The target is an HPt (histidine phosphotransfer) domain-containing protein from Gammaproteobacteria. The site is a mostly helical surface with both nonpolar and polar side chains.

Target sequence: MNMARLNMSQIDELKDLMEEAFADLVETYISDCEEKITRLRAAIEASDAPLSAEISHSLKGSSANICAEDLSDLFKAIEDQARLDNLSQMPQPFSDVQDEYQRVKGALQNLL

Starting binder, a nanobody: EVQLVESGGGLVQAGGSLRLSCVASGINRDEYLQAWYRQPPGNERDWVATIVFDAAVYADSVKGRFTVSRDNAKNTLYLQMNSLEPEDTATYYCWDRSQKIWGQGTLVTVSS

Folding the sequences together gives this model.
């Protein structure tokens, strides 16, 4: 099992501030992220560049806030290409997102 | 200069409602993890609610009574507080994870 890199110093700060609510935050992030990844795939397949940019922007921000820097960077790459209306090259970057998300999910669940 | 400014606090009778606002100035970013905390007189700061994009989590003590929301166009975080109880009396603070800053606080006093 490959472990995604979480920024652990930032995780420790977040756990201190959230206290008992950290588990709720993680579970909410996972549920929200899976829904939005599904919507992002559909938007890319429909060649909807504005929607693809909007959804990936949202996922970039929430992933950065949960301390998943590599996953956030992958969503930024998709956002940047969508804003340039360059959706034809998305199969590989989207596959990379799915792989990294599974590592992030596992790492977050191990912190609970 | 980055600042968070809370407003909307005041004196309200038990059972009443109040809406707090937190305006972020000097920040030109979307979709941050932001939260409400409160500090009752003479007590430690308590977590109230967190919002990341369109997902929200609440402390058990406020579920069903408080609603957090955000207007990204106005860079403003809101806390709608209904069915207020004397135990809700506190200075309410907003917090921004990306900047790791707190507002100055707004006092809510709930009288019986």

All structures and binding outcomes here are predicted, not measured. Numbering is sequential along each chain, rather than by an antibody scheme. Substituted residues belong to the binder, and the partners they contact belong to the target.

## Candidate 1

The starting design has no reliable pose, so CDR2 residues Val52 and Ala55 have no assignable contacts. True or false: Val52Phe + Ala55Arg weakens predicted binding?

Result: False; predicted binding improves, and this becomes the working design. Phe52 rests against target Leu25, Ser62 and Asn65, while Arg55 forms a salt bridge with Asp24 and a hydrogen bond to Thr28. Added nonpolar bulk and complementary charge may together anchor the loop.

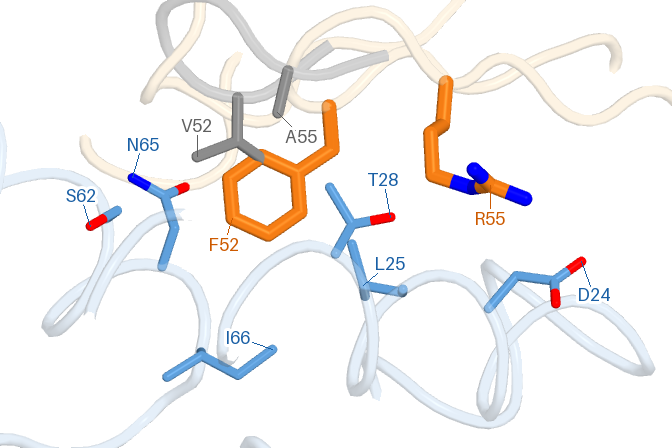
Val52Phe + Ala55Arg near target Asp24, Leu25, Thr28 and Ser62, with old side chains gray, new ones orange and target residues blue. Dashes in these pictures mark polar contacts in a single prediction; the text goes by what most predictions agree on, which may be fewer bonds.

## Candidate 2

Arg29 grazes target His57, and Phe52 contacts Leu25, Ser62 and Asn65. What is the binding outcome of Arg29Lys + Phe52Pro?

Result: A predicted reduction, with no dependable pose. Proline may remove useful packing and distort CDR2, though Lys29 could contribute.

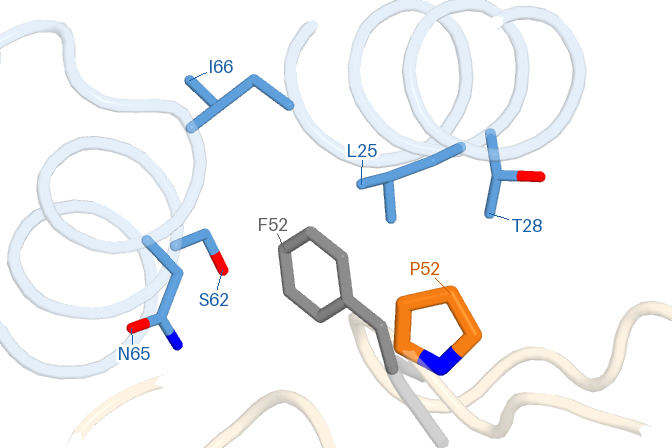
Phe52Pro near target Leu25, Ser62 and Asn65.

## Candidate 3

Val57 touches target Met18 and Ala21; Arg97 touches Leu14 and hydrogen-bonds to the Gln10 and Asn65 backbones. How does Val57Met + Arg97Ser compare with the working design?

Result: It probably underperforms, and its pose is uncertain. Serine may be too short to bridge arginine's partners.

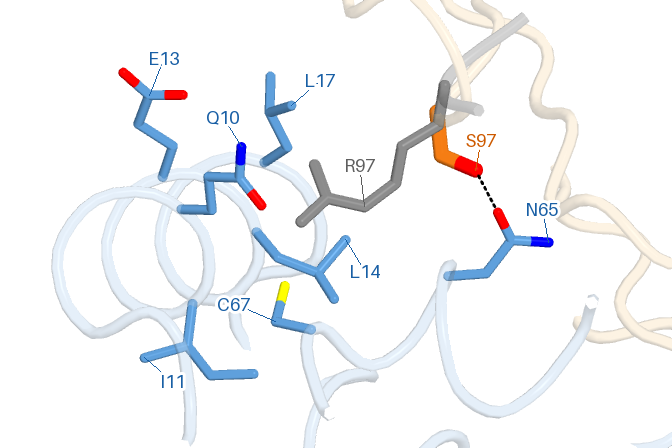
Arg97Ser near target Gln10, Leu14 and Asn65.

## Candidate 4

Phe53 lies against target Thr28, Asp32 and Ser62, and Lys100 pairs with Glu13. Does Phe53Leu + Lys100Arg disrupt association?

Result: No, predicted association is greatly promoted, making this the working design. Leu53 keeps Thr28 and Asp32, and Arg100 keeps the salt bridge. Binder Leu33 and Trp95 take over from Arg97 against target Leu14, and Trp95 also reaches Met18. The pair may seat the binder better on this hydrophobic patch.

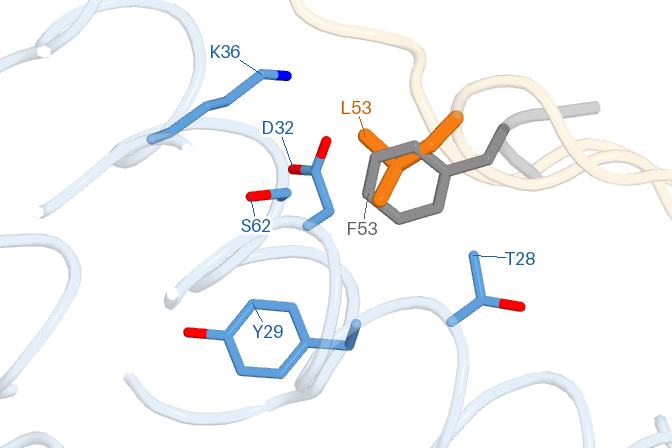
Phe53Leu near target Thr28, Asp32 and Ser62.

## Candidate 5

Leu33 contacts target Leu14, Met18, Leu25 and Asn65; Arg97 hydrogen-bonds to Gln10 and the Asn65 backbone. Does Leu33Tyr + Arg97Asn raise binding?

Result: It doesn't; predicted binding falls sharply. Tyr33 loses Leu25, Asn97 bonds only to Asn65, and binder Trp95 leaves Leu14. Tyrosine may fit the patch poorly, while asparagine lacks arginine's reach.

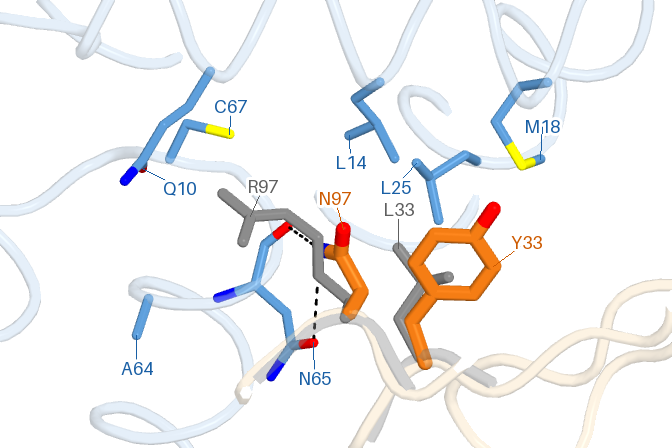
Leu33Tyr + Arg97Asn near target Gln10, Leu14, Leu25 and Asn65.

## Candidate 6

Ala35 only brushes target Met18, and Arg55 rests on Thr28. True or false: with Ala35Arg + Arg55Lys, predicted binding falls below the working design's?

Result: True, by a wide margin. The pose shifts: Arg35 meets Leu17, Lys55 touches Asp24 and Thr28, and binder Leu33 loses its packing against Leu14 and Asn65. A large charged residue beside the hydrophobic patch may displace the binder.

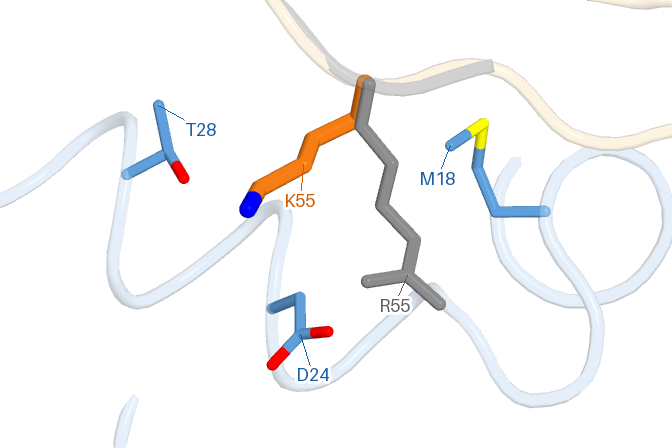
Arg55Lys near target Met18, Asp24 and Thr28, with the old binder overlaid on the new pose.

## Candidate 7

Leu33 covers target Leu14, Met18 and Leu25, and both it and Ser98 hydrogen-bond to Asn65. What follows from Leu33Ile + Ser98Ala?

Result: A large reduction in predicted binding. Ile33 retains only Asn65, which Ala98 scarcely reaches. Removing the serine hydroxyl may loosen CDR3 as nonpolar packing recedes, but the two effects cannot be separated.

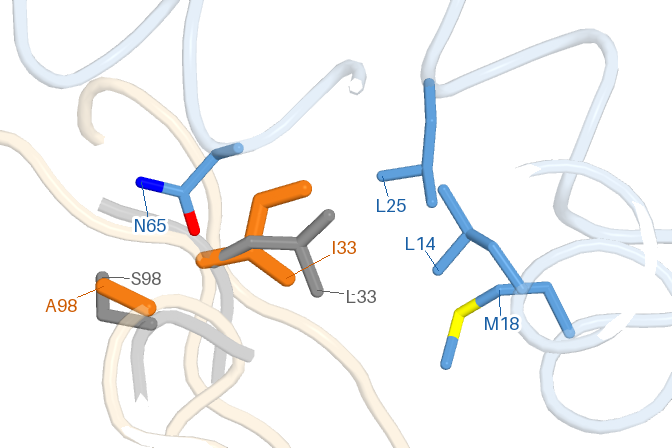
Leu33Ile + Ser98Ala near target Leu14, Met18, Leu25 and Asn65.

## Candidate 8

Leu33 and Thr50 both touch target Met18 in the hydrophobic patch. How does Leu33Arg + Thr50Ile fare against the working design?

Result: It is predicted to underperform badly, and no convincing pose emerges. Burying arginine's charge among nonpolar side chains is a plausible cause.

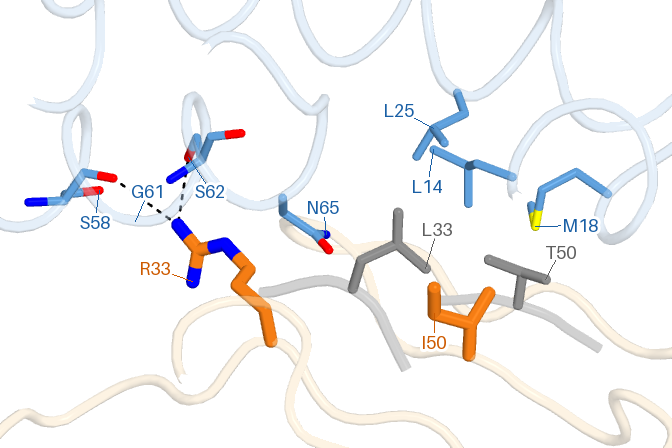
Leu33Arg + Thr50Ile near target Leu14, Met18 and Leu25.

## Candidate 9

Val57 contacts target Ala21 and Asp24; Arg97 links Gln10 and Asn65. Does Val57Tyr + Arg97Tyr disrupt association?

Result: Yes, modelled association weakens. Tyr57 adds Met18, Leu25 and a hydrogen bond to Thr28, while Tyr97 lies along Glu13, Leu14 and Leu17. However, Tyr97 leaves Asn65, and binder Leu33 loses its backbone bond there, which may outweigh the extra packing.

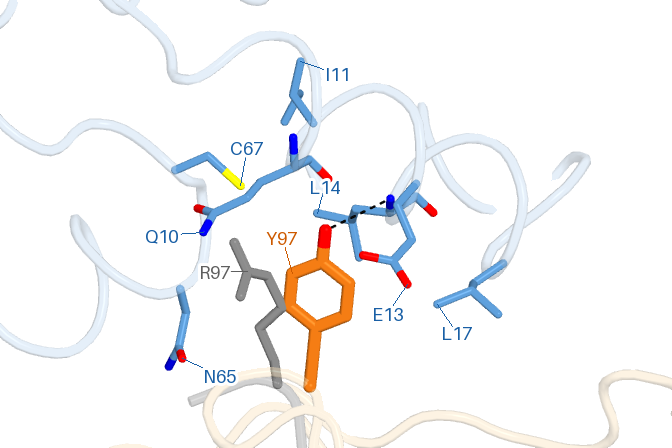
Arg97Tyr near target Gln10, Glu13, Leu14 and Leu17.

## Candidate 10

Thr50 touches target Met18, and Leu53 touches Thr28 and Asp32. Does Thr50Leu + Leu53Tyr raise binding?

Result: It doesn't; it greatly lowers predicted binding. Leu50 adds Leu17 and Tyr53 hydrogen-bonds to Asp32, but binder Leu33 loses Leu14. The larger side chains may prop the binder away from its better fit.

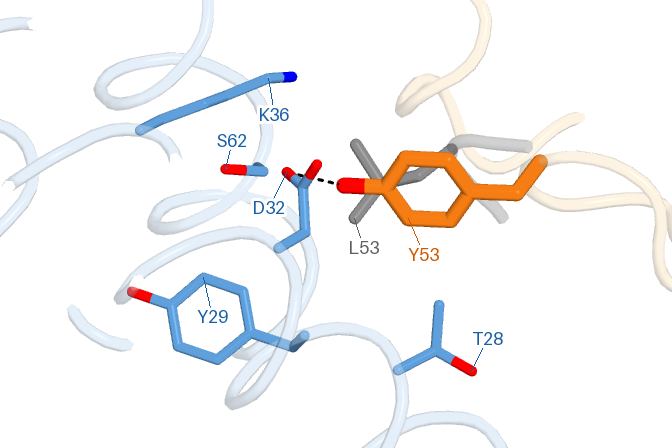
Leu53Tyr near target Thr28, Asp32 and Lys36.

## Candidate 11

Leu53 sits by target Thr28 and Asp32, while Arg97 bonds to Gln10 and Asn65. True or false: Leu53Phe + Arg97Gly is expected to bind less well than the working design?

Result: True. Phe53 adds Tyr29 and Ser62, but Gly97 hardly reaches Asn65. Lost hydrogen bonds and a more flexible CDR3 may be responsible.

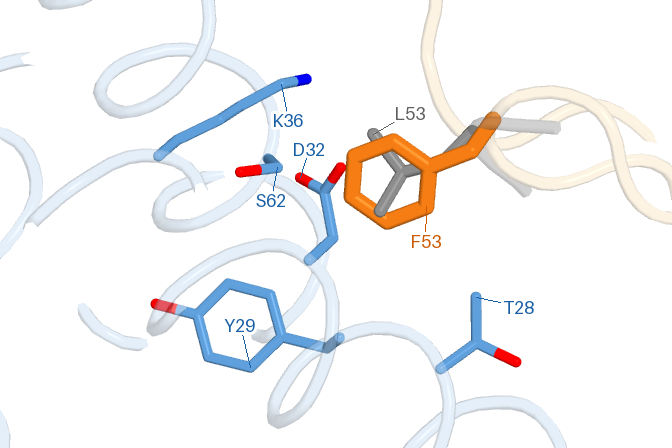
Leu53Phe near target Thr28, Tyr29, Asp32 and Ser62.

## Candidate 12

Tyr32 lies over target Ser58, Gly61 and Ser62; Phe52 contacts Leu25, Thr28, Tyr29 and Ser62. What does Tyr32Met + Phe52Ser do to binding?

Result: A large predicted reduction, without a trustworthy pose. Small, polar serine probably cannot fill the space that phenylalanine occupies.

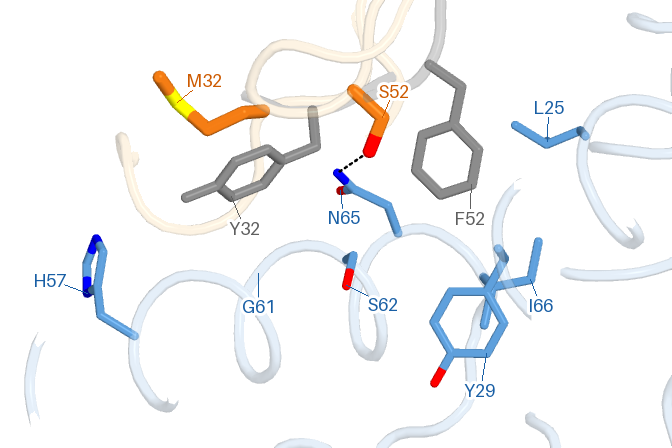
Tyr32Met + Phe52Ser near target Leu25, Tyr29, Gly61 and Ser62.

## Candidate 13

Phe52 nestles by target Leu25 and Tyr29, and Arg97 spans Gln10 and Asn65. How does Phe52Arg + Arg97Met compare with the working design?

Result: It probably falls far short, and cannot be placed reliably. The pair likely puts charge where packing is needed while removing hydrogen-bond donors from a polar spot.

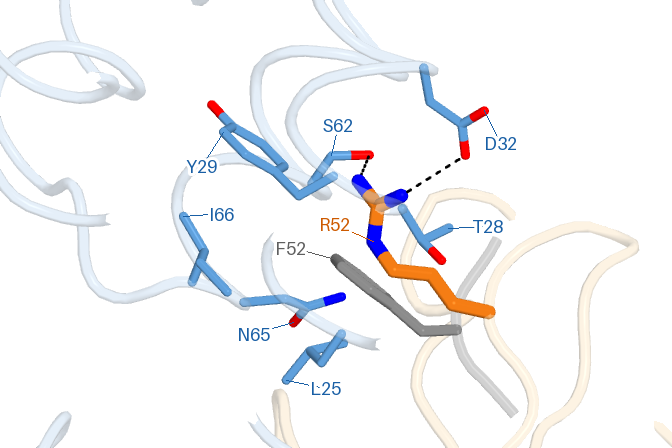
Phe52Arg near target Leu25, Thr28, Tyr29 and Ser62.

## Candidate 14

Ser98 hydrogen-bonds to target Asn65, and Arg100 pairs with Glu13. Does Ser98Tyr + Arg100Lys disrupt association?

Result: Yes, predicted association suffers severely. Tyr98 touches Ala64 and bonds to Asn65 through its backbone, but Lys100 makes no salt bridge, and binder Leu33 and Trp95 both leave Leu14. Lysine forms that bridge in an earlier design, so tyrosine's bulk may be shifting the loop.

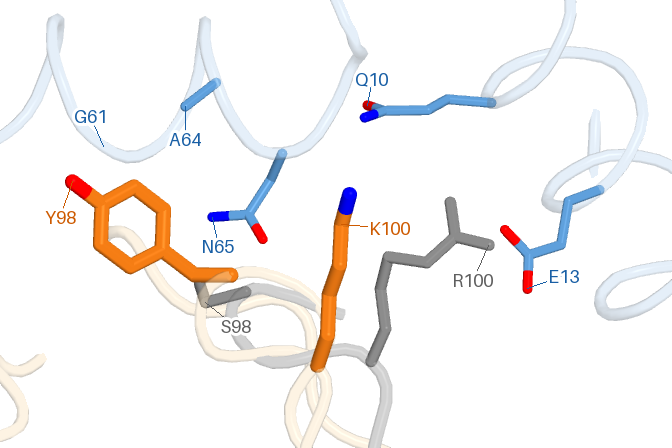
Ser98Tyr + Arg100Lys near target Glu13, Ala64 and Asn65.

## Candidate 15

Tyr32 covers target Ser58, Gly61 and Ser62; Leu33 contacts Leu14, Met18, Leu25 and Asn65. Does Tyr32Arg + Leu33Ile raise binding?

Result: It does in the prediction, and this becomes the working design. Arg32 merely skims Asn65, but binder Glu31 now meets Gly61 and hydrogen-bonds to Ser58, perhaps using room the tyrosine vacates. Ile33 keeps Leu14, Leu25 and Asn65. The contrast with Candidate 7 suggests that isoleucine's fit depends on the accompanying substitution.

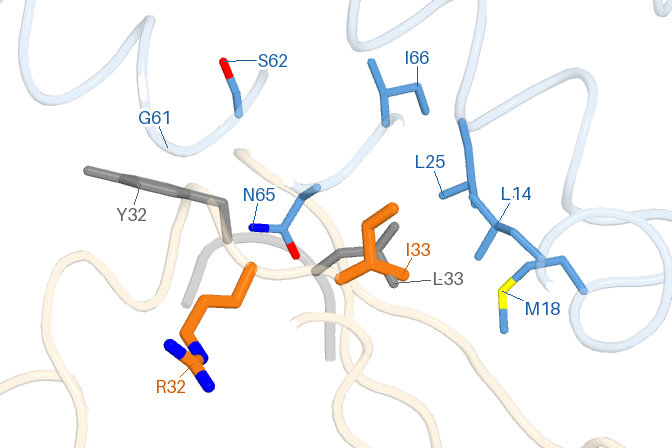
Tyr32Arg + Leu33Ile near target Leu14, Leu25, Gly61 and Asn65.

## Candidate 16

Asn28 has no consistent target contact, and Val57 touches target Ala21 and Asp24. True or false: Asn28Thr + Val57Phe weakens predicted binding?

Result: False; it is expected to bind about as well, and the working design stays. Binder Thr28 also finds no steady partner. Phe57 adds Leu25, but binder Arg55 loses its salt bridge to Asp24, so gains and losses may cancel.

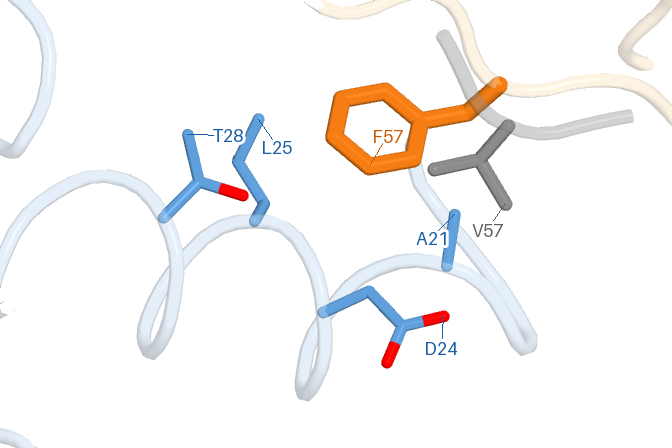
Val57Phe near target Ala21, Asp24, Leu25 and Thr28.

## What the target wants

The best design is Candidate 15, which carries Tyr32Arg + Leu33Ile + Val52Phe + Phe53Leu + Ala55Arg + Lys100Arg. It has a confidently modelled interface and is predicted to bind far better than the start.

Final sequence: EVQLVESGGGLVQAGGSLRLSCVASGINRDERIQAWYRQPPGNERDWVATIFLDRAVYADSVKGRFTVSRDNAKNTLYLQMNSLEPEDTATYYCWDRSQRIWGQGTLVTVSS

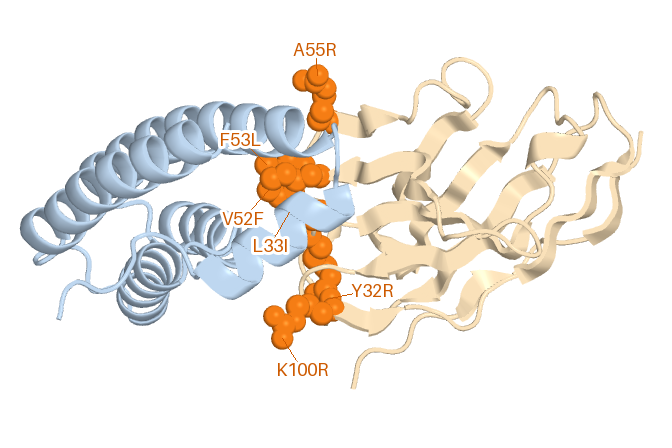
The final complex, with the target pale blue, the binder pale orange and side chains that differ from the start as orange spheres.

The predictions favor a nonpolar center over target Leu14, Leu17, Met18 and Leu25, supplied by binder Phe52, Trp95 and leucine or isoleucine at 33. Around it they favor matched polar partners: binder Arg55 with target Asp24, Arg100 with Glu13, Arg97 with Gln10, Ser98 with Asn65, and Glu31 with Ser58. Modestly sized Ala35, Thr50 and Leu53 appear to let the binder sit close.

They disfavor replacing binder Phe52, Arg97 or Ser98, putting charge into the hydrophobic patch, and adding bulk that costs contact with target Leu14. Because every candidate changes two residues, these preferences for individual positions remain inferences.